# Fitting a minibinder to a Curtobacterium protein

The target was a centromere protein J C-terminal domain-containing protein from an unclassified Curtobacterium, possibly a single domain of it. Its site posed a problem of mixed chemistry: strands and loops placed small and hydrophobic side chains among charged ones, so a binder had to cover nonpolar surface without stranding polar groups. All structures and outcomes here were computed, and none was measured.

Target sequence: MTAALRKKQTGEPYRNAGHFGHRVHAPDSTHLVSTAAVGGYDQVDADLVGSVSYLRGGAFHREDGPARVLIDGTEEWYRRGLLHSFDDQPAVVSSTGDLEWRRDGVPHRDGGKPAKVLADGTQMHLRNGQLHRDGDQPAVSSPNGRTEYWVDGKRHRDPAAGPARIHPDGAVEYWVHGVRSAT

Starting binder, 92 residues: MPDLEVPGFDFDEAEAQLEEIAEKGAAAKDPAEKERLFKEFVLASHEAVEELREAAKEADPDKPLTPAQIRRVRRQFFVETWMSKFGIELRR

Folding the sequences together gives this model.
């Protein structure tokens, strides 16, 4: 037994003791929902393309779950209108299984962890919106062998350490500070 | 019916609730009423998924539903089965 009923809209947040509900003939989906004490939002909307949005003061916002849920299953976390990762949770979980971390709208992840993880297993390390990884470690790596080294948004690897780009077929490229080197 | 079973969540009841809204949407002749029922369906579908997640966490806190399982349930039972009844093209 799962459904909880929502009060008809009166121009103020709707409160329910722990659950939303839909009556058999539920009212217009623009009704306000008052569970904001935990999630930090003051409104929940559904639209004609099948998305659900949680808002605070008219901006996407939710602290205890995704602030946008698209009909295809994509989930997005927002803080004050910006995509945002709470407690190292992804800010985006796409319908295809791609994951993205963001800090205040910008692709970013601390701790040497990838800020994008694609459904095919490709990992991308980004810092402040730029492909980057410290040390002699790839910023992009895929199960199919694709490997790329990036420093502050530019392809780069010390040539003595190896190629900066390795293609799935084994072809290699050398790059130093964004400039491709002759082989 | 999904292959997934979650103690404390009744898939047949959730499906019946969504079907009822979708049947009203299919029968509605006023475009504004059809749009209202579509939004009602979308919200009900979302709430059913939220309840499914809660039930799974209560049944086994160490094995939450994966994103793939949630996408499959949303797609197979709550979205793809019933959305066509509204006559709104949602897959383009």
């Amino acid at each position: 037994m799962t459904a909880a009923l929502r009060k008809k809209q009166t121009g103020e947040p709707y409160r329910n003791a722990g659950h939303f509900g839909h009556r058999v003939h539920a009212p217009d989906s623009t009704h306000l929902v008052s569970t904001a004490a935990v999630g930090g939002y003051d409104q929940v909307d559904a639209d004609l393309v099948g998305s659900v949005s949680y808002l605070r003061g008219g901006a996407f916002h939710r602290e205890d779950g995704p602030a946008r849920v698209l009909i295809d299953g994509t989930e997005e976390w927002y803080r004050r209108g910006l995509l945002h990762s709470f407690d190292d949770q992804p800010a985006v979980v796409s319908s295809t299984g791609d994951l993205e971390w963001r800090r205040d709208g910008v692709p970013h992840r601390d701790g040497g962890k990838p800020a994008k993880v694609l459904a095919d297993g490709t990992q991308m390390h980004l810092r402040n919106g730029q492909l980057h990884r410290d040390g002699d470690q790839p910023a992009v790596s895929s199960p199919n062998g694709r490997t790329e080294y990036w420093v502050d948004g530019k392809r780069h690897r010390d040539p003595a350490a190896g190629p900066a780009r390795i293609h799935p077929d084994g072809a290699v490229e050398y790059w130093v500070h964004g400039v491709r080197s002759a082989t | 019916m999904p292959d997934l079973e979650v103690p404390g969540f009744d898939f047949d009841e959730a499906e019946a609730q969504l079907e009822e809204i979708a049947e009203k949407g299919a029968a509605a002749k006023d475009p504004a009423e059809k749009e209202r029922l579509f939004k009602e369906f979308v919200l009900a579908s979302h709430e059913a998924v939220e309840e499914l997640r809660e039930a799974a966490k209560e049944a086994d806190p160490d094995k939450p539903l994966t994103p793939a399982q949630i996408r499959r349930v949303r797609r197979q039972f709550f979205v793809e089965t019933w959305m066509s009844k509204f006559g709104i093209e949602l897959r383009r």

Binder helix 2 supplied most of the initial interface. Its E35, F38, K39 and V42 covered target A46, D47, L48 and G50, while H46 lay against target V52, Y54 and V69. Binder E50 and R53 formed salt bridges with target R62 and E75, respectively. On helix 3, P67 met target V93, and R71 hydrogen-bonded to the backbone of target S95. All replacements below were made in the binder.

## Step 1: E50P

E50P reduced predicted binding. The salt bridge to target R62 disappeared and the binder shifted, with H46 leaving target Y54 for the backbone of target G50 and binder E47 hydrogen-bonding to Y54 instead. Proline lacks the amide hydrogen that a helix needs, so distortion of helix 2 may have mattered more than the lost charge.

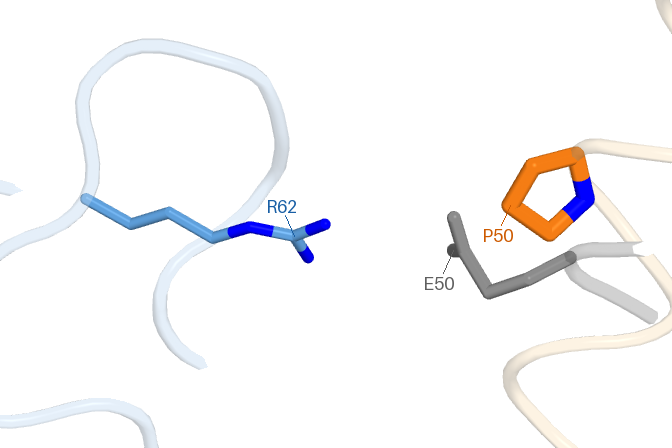
E50P beside target R62, with the old side chain gray, the new one orange and target residues blue. Here and below, any dashes link polar atoms that lie close in one sampled model; the text goes by what most predictions agree on, which may be fewer bonds.

## Step 2: P67H

With P67H, the binder was predicted to bind more tightly, and this variant became the parent sequence. Both side chains rested against target V93, so the contacts did not explain the gain. Histidine may have suited helix 3 or the adjusted pose better.

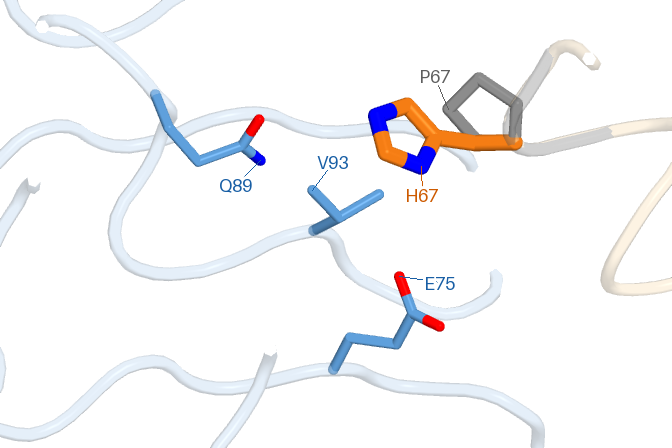
P67H with target E75, Q89 and V93, the old binder superimposed on the new pose.

## Step 3: L43F

Computed binding went down with L43F. In the parent sequence, this helix 2 leucine lay against target A46 and V52. Phenylalanine kept A46 but left V52 for target H31, V44 and D45. The rigid ring probably fitted less well, despite reaching more neighbors.

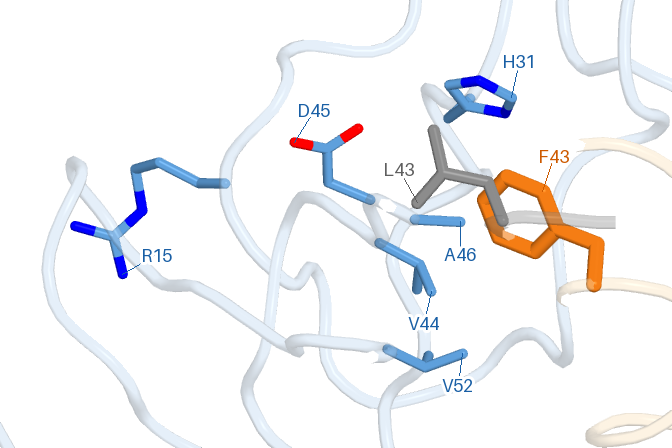
L43F among target R15, H31, V44, D45, A46 and V52.

## Step 4: D3T + E19H

D3T + E19H left predicted binding essentially unchanged, and the parent sequence was retained. Neither the loop position 3 nor position 19 in helix 1 made lasting contact with the target, before or after.

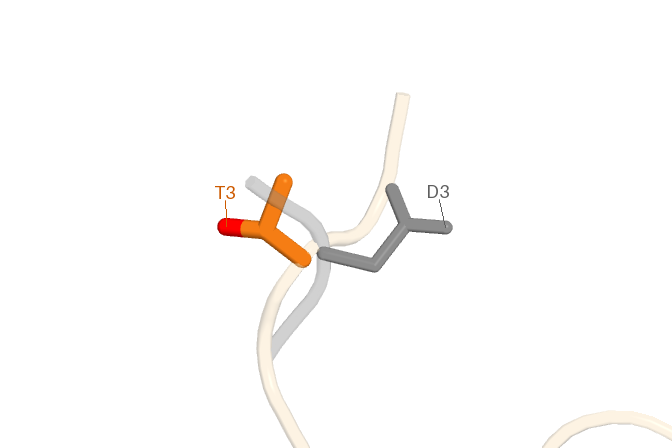
D3T, with the old binder superimposed on the new pose and no target residue near enough to draw.

## Step 5: D12K + H46A

The predicted effect of D12K + H46A was neutral, and neither was kept. Position 12 in helix 1 stayed off the interface. Alanine at 46 still touched target V52 but gave up both packing and a hydrogen bond with target Y54, while binder L43 lost V52. The Y54 interaction therefore seemed dispensable, although compensation by D12K could not be excluded.

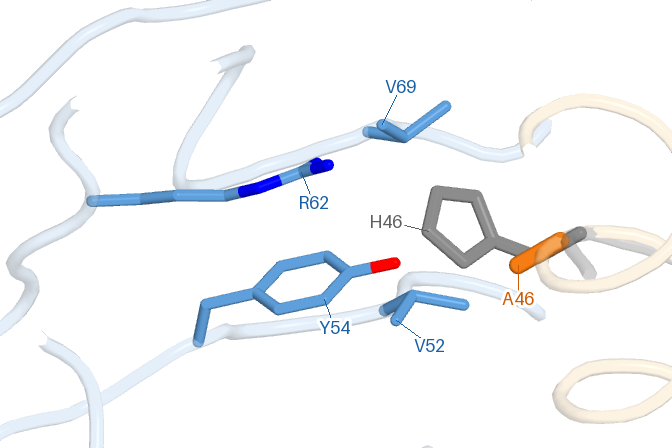
H46A with target V52, Y54, R62 and V69.

## Step 6: E51L + R74M

E51L + R74M made the design less likely to bind, by the model. Position 51 in helix 2 touched target F20 with either side chain. On helix 3, R74 had leaned on target V69 and paired with target E75, whereas uncharged methionine held neither. Binder H67 gained a hydrogen bond to E75, and K39 lost target D47. Removing arginine was the likelier cause, but it was not tested alone.

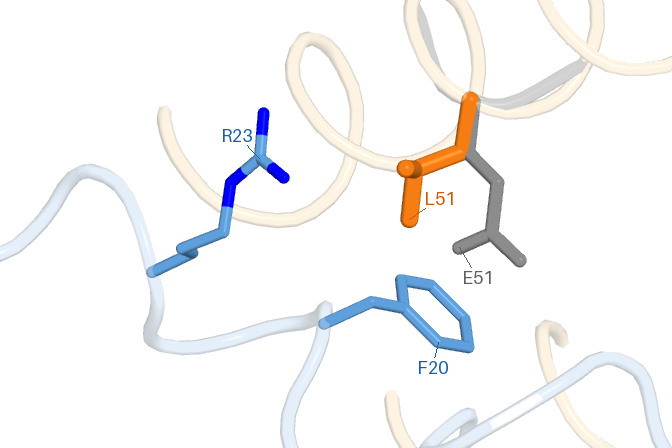
E51L near target F20 and R23, the old binder superimposed on the new pose.

## Step 7: A44G + E58N

Computed binding held level with A44G + E58N, so the pair was dropped. Both helix 2 positions lacked persistent target contacts, and even glycine, which tends to loosen helices, carried no evident cost.

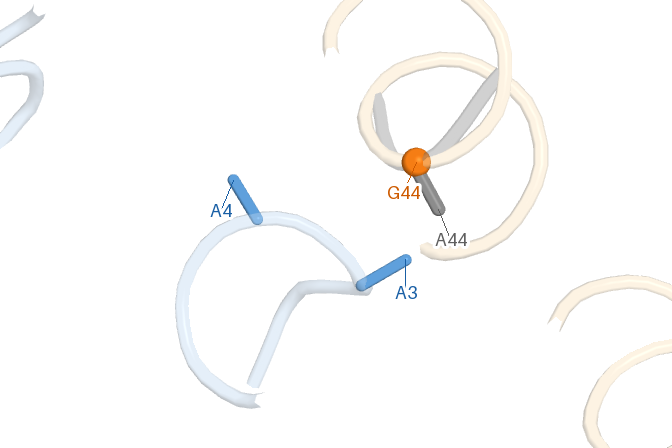
A44G near target A3 and A4, the old binder superimposed on the new pose.

## Step 8: K24R

K24R had no clear predicted effect and was not retained. It preserved a positive charge on helix 1, where neither side chain engaged the target consistently.

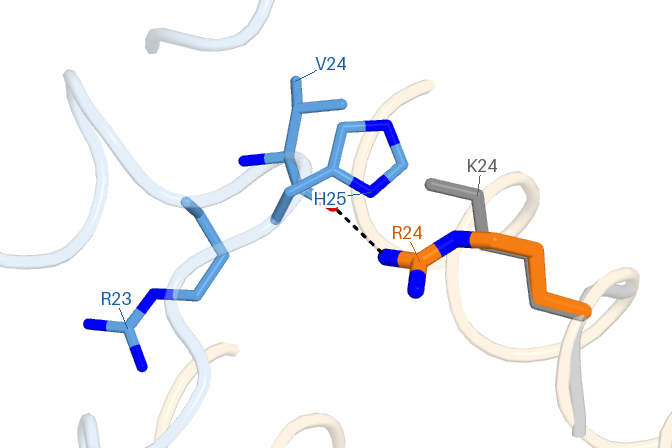
K24R near target R23, V24 and H25, the old binder superimposed on the new pose.

## Step 9: E80I + S84L

Predicted binding was unchanged by E80I + S84L, and the parent sequence stood. These helix 4 positions became hydrophobic but, as before, found no stable partner on the target.

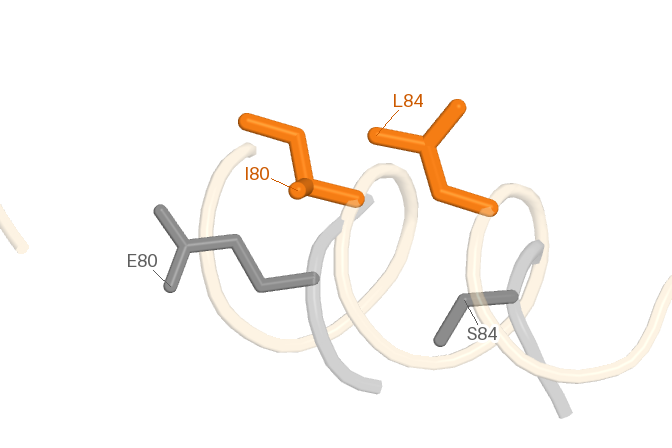
E80I and S84L, with the old binder superimposed on the new pose and no target residue within drawing range.

## Step 10: D12N + E80I

D12N + E80I was predicted to bind about as well as the parent sequence, which remained in place. Two negative charges were removed, both from positions outside the interface.

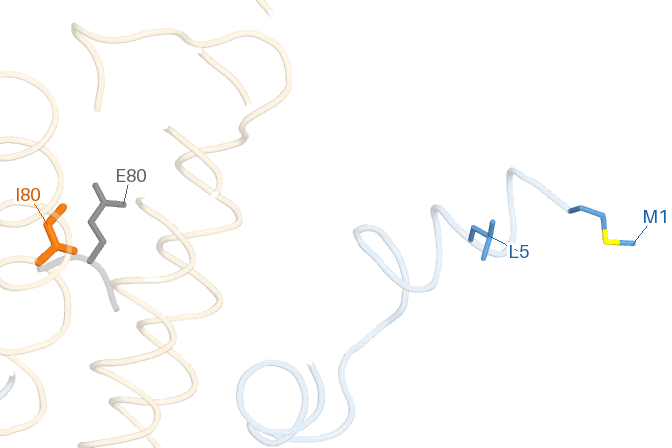
E80I near target M1 and L5.

## Step 11: E19N + E80L

With E19N + E80L, computed binding again stayed level, and neither replacement was adopted. Both positions remained free of regular target contact. Leucine at 80, like isoleucine, apparently had no surface to bury against.

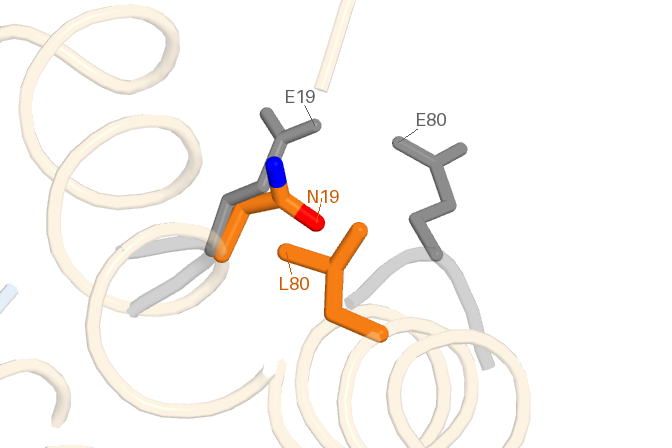
E19N and E80L, with the old binder superimposed on the new pose and no target residue close enough to show.

## Step 12: R53K + F78Y

R53K + F78Y improved predicted binding and became the parent sequence. Lysine preserved the salt bridge from helix 2 to target E75. In the loop after helix 3, F78 had made no lasting contact, whereas tyrosine grazed target G50, V52 and I71. Its hydroxyl may have suited a partly exposed edge, but the two contributions could not be separated.

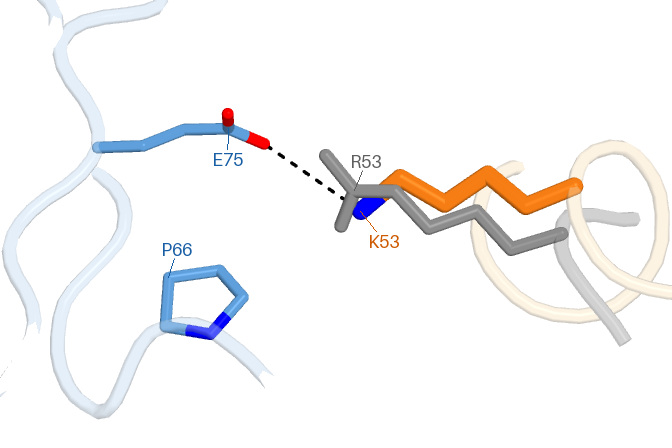
R53K with target P66 and E75.

## Step 13: S45A + E51K

The predicted effect of S45A + E51K was negligible, so the parent sequence was kept. In this comparison, neither helix 2 position held a target contact before or after, which may explain why a charge reversal was tolerated.

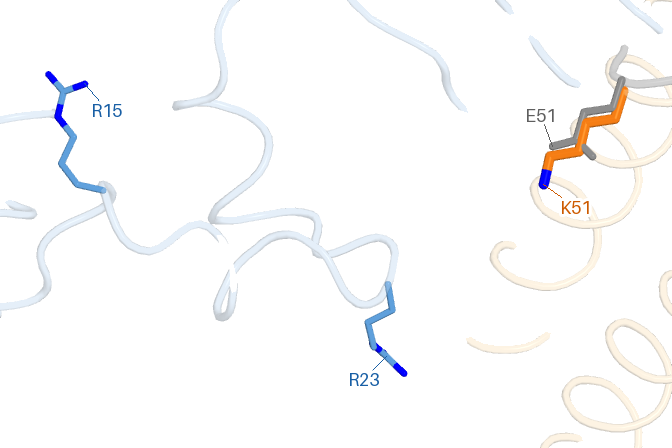
E51K near target R15 and R23.

## Step 14: F38K + A44V + H67N

F38K + A44V + H67N was predicted to bind far more weakly. On helix 2, F38 had covered target L48 and G50, but lysine only brushed L48, and neighboring binder K39 lost target A46. Valine at 44 made glancing contact with target Y14, and asparagine at 67 still met target V93. Exchanging an aromatic ring for a charge on nonpolar surface was the most plausible cause, though the other replacements may have contributed.

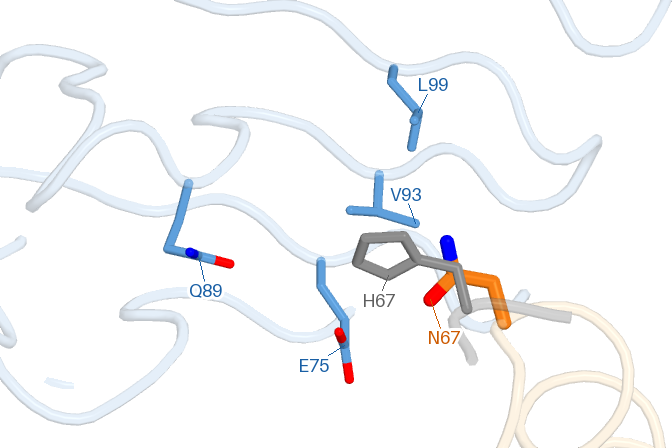
H67N with target E75, Q89, V93 and L99.

## Step 15: S45A + E51K + V79S

Computed binding went up with S45A + E51K + V79S, and all three were carried forward. Because the first two had been neutral in step 13, the gain pointed to the loop replacement V79S, at least in their company.

None of the three positions contacted the target steadily, before or after, so the effect was probably indirect, perhaps through a more flexible loop. As the pose moved, binder H46 gained target V69, and R74 traded V69 for a hydrogen bond to the backbone of target L70. Binder H67 left target V93, R71 lost its packing on target S95, and E50 approached the like charge of target E75.

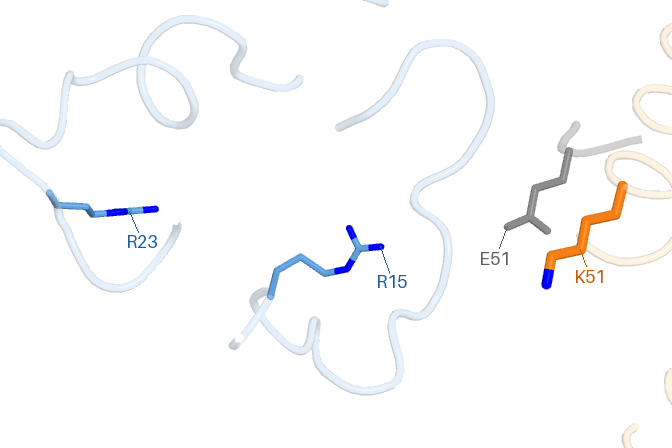
E51K with target R15 and R23.

## The resulting design

The best design combined S45A, E51K, R53K, P67H, F78Y and V79S. It was predicted to bind far better than the start, with a confidently modelled interface.

Final binder: MPDLEVPGFDFDEAEAQLEEIAEKGAAAKDPAEKERLFKEFVLAAHEAVEKLKEAAKEADPDKPLTHAQIRRVRRQFYSETWMSKFGIELRR

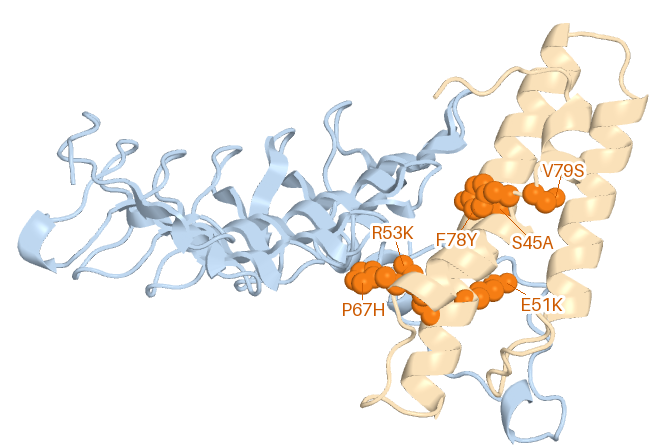
The final complex, with the target pale blue, the binder pale orange and side chains that differ from the start as orange spheres.

## What this target wants from a binder

The predictions favored an intact helix 2 laying nonpolar side chains across target A46, L48, G50 and V52. That meant an aromatic ring at binder 38 and aliphatic residues at 42 and 43, supported by E35 and K39 against target L48. Binder H46 extended this surface to target V69, although its hydrogen bond to target Y54 appeared optional.

Beyond that patch, the favored design placed a positive residue at binder 53 opposite target E75. Binder R71 hydrogen-bonded to the backbone of target S95, and R74 to that of target L70 and I71. Histidine was preferred to proline at binder 67, ending against target G97, while binder M83 and L90 covered target I71 and V49. Tyrosine at 78 and serine at 79 accompanied predicted gains in the binder's loop.

The predictions argued against proline at binder 50 and phenylalanine at 43 and, less certainly, against a charge at 38 or the loss of arginine at 74. Adding hydrophobic groups at 80 and 84, where they met no target surface, brought no computed benefit.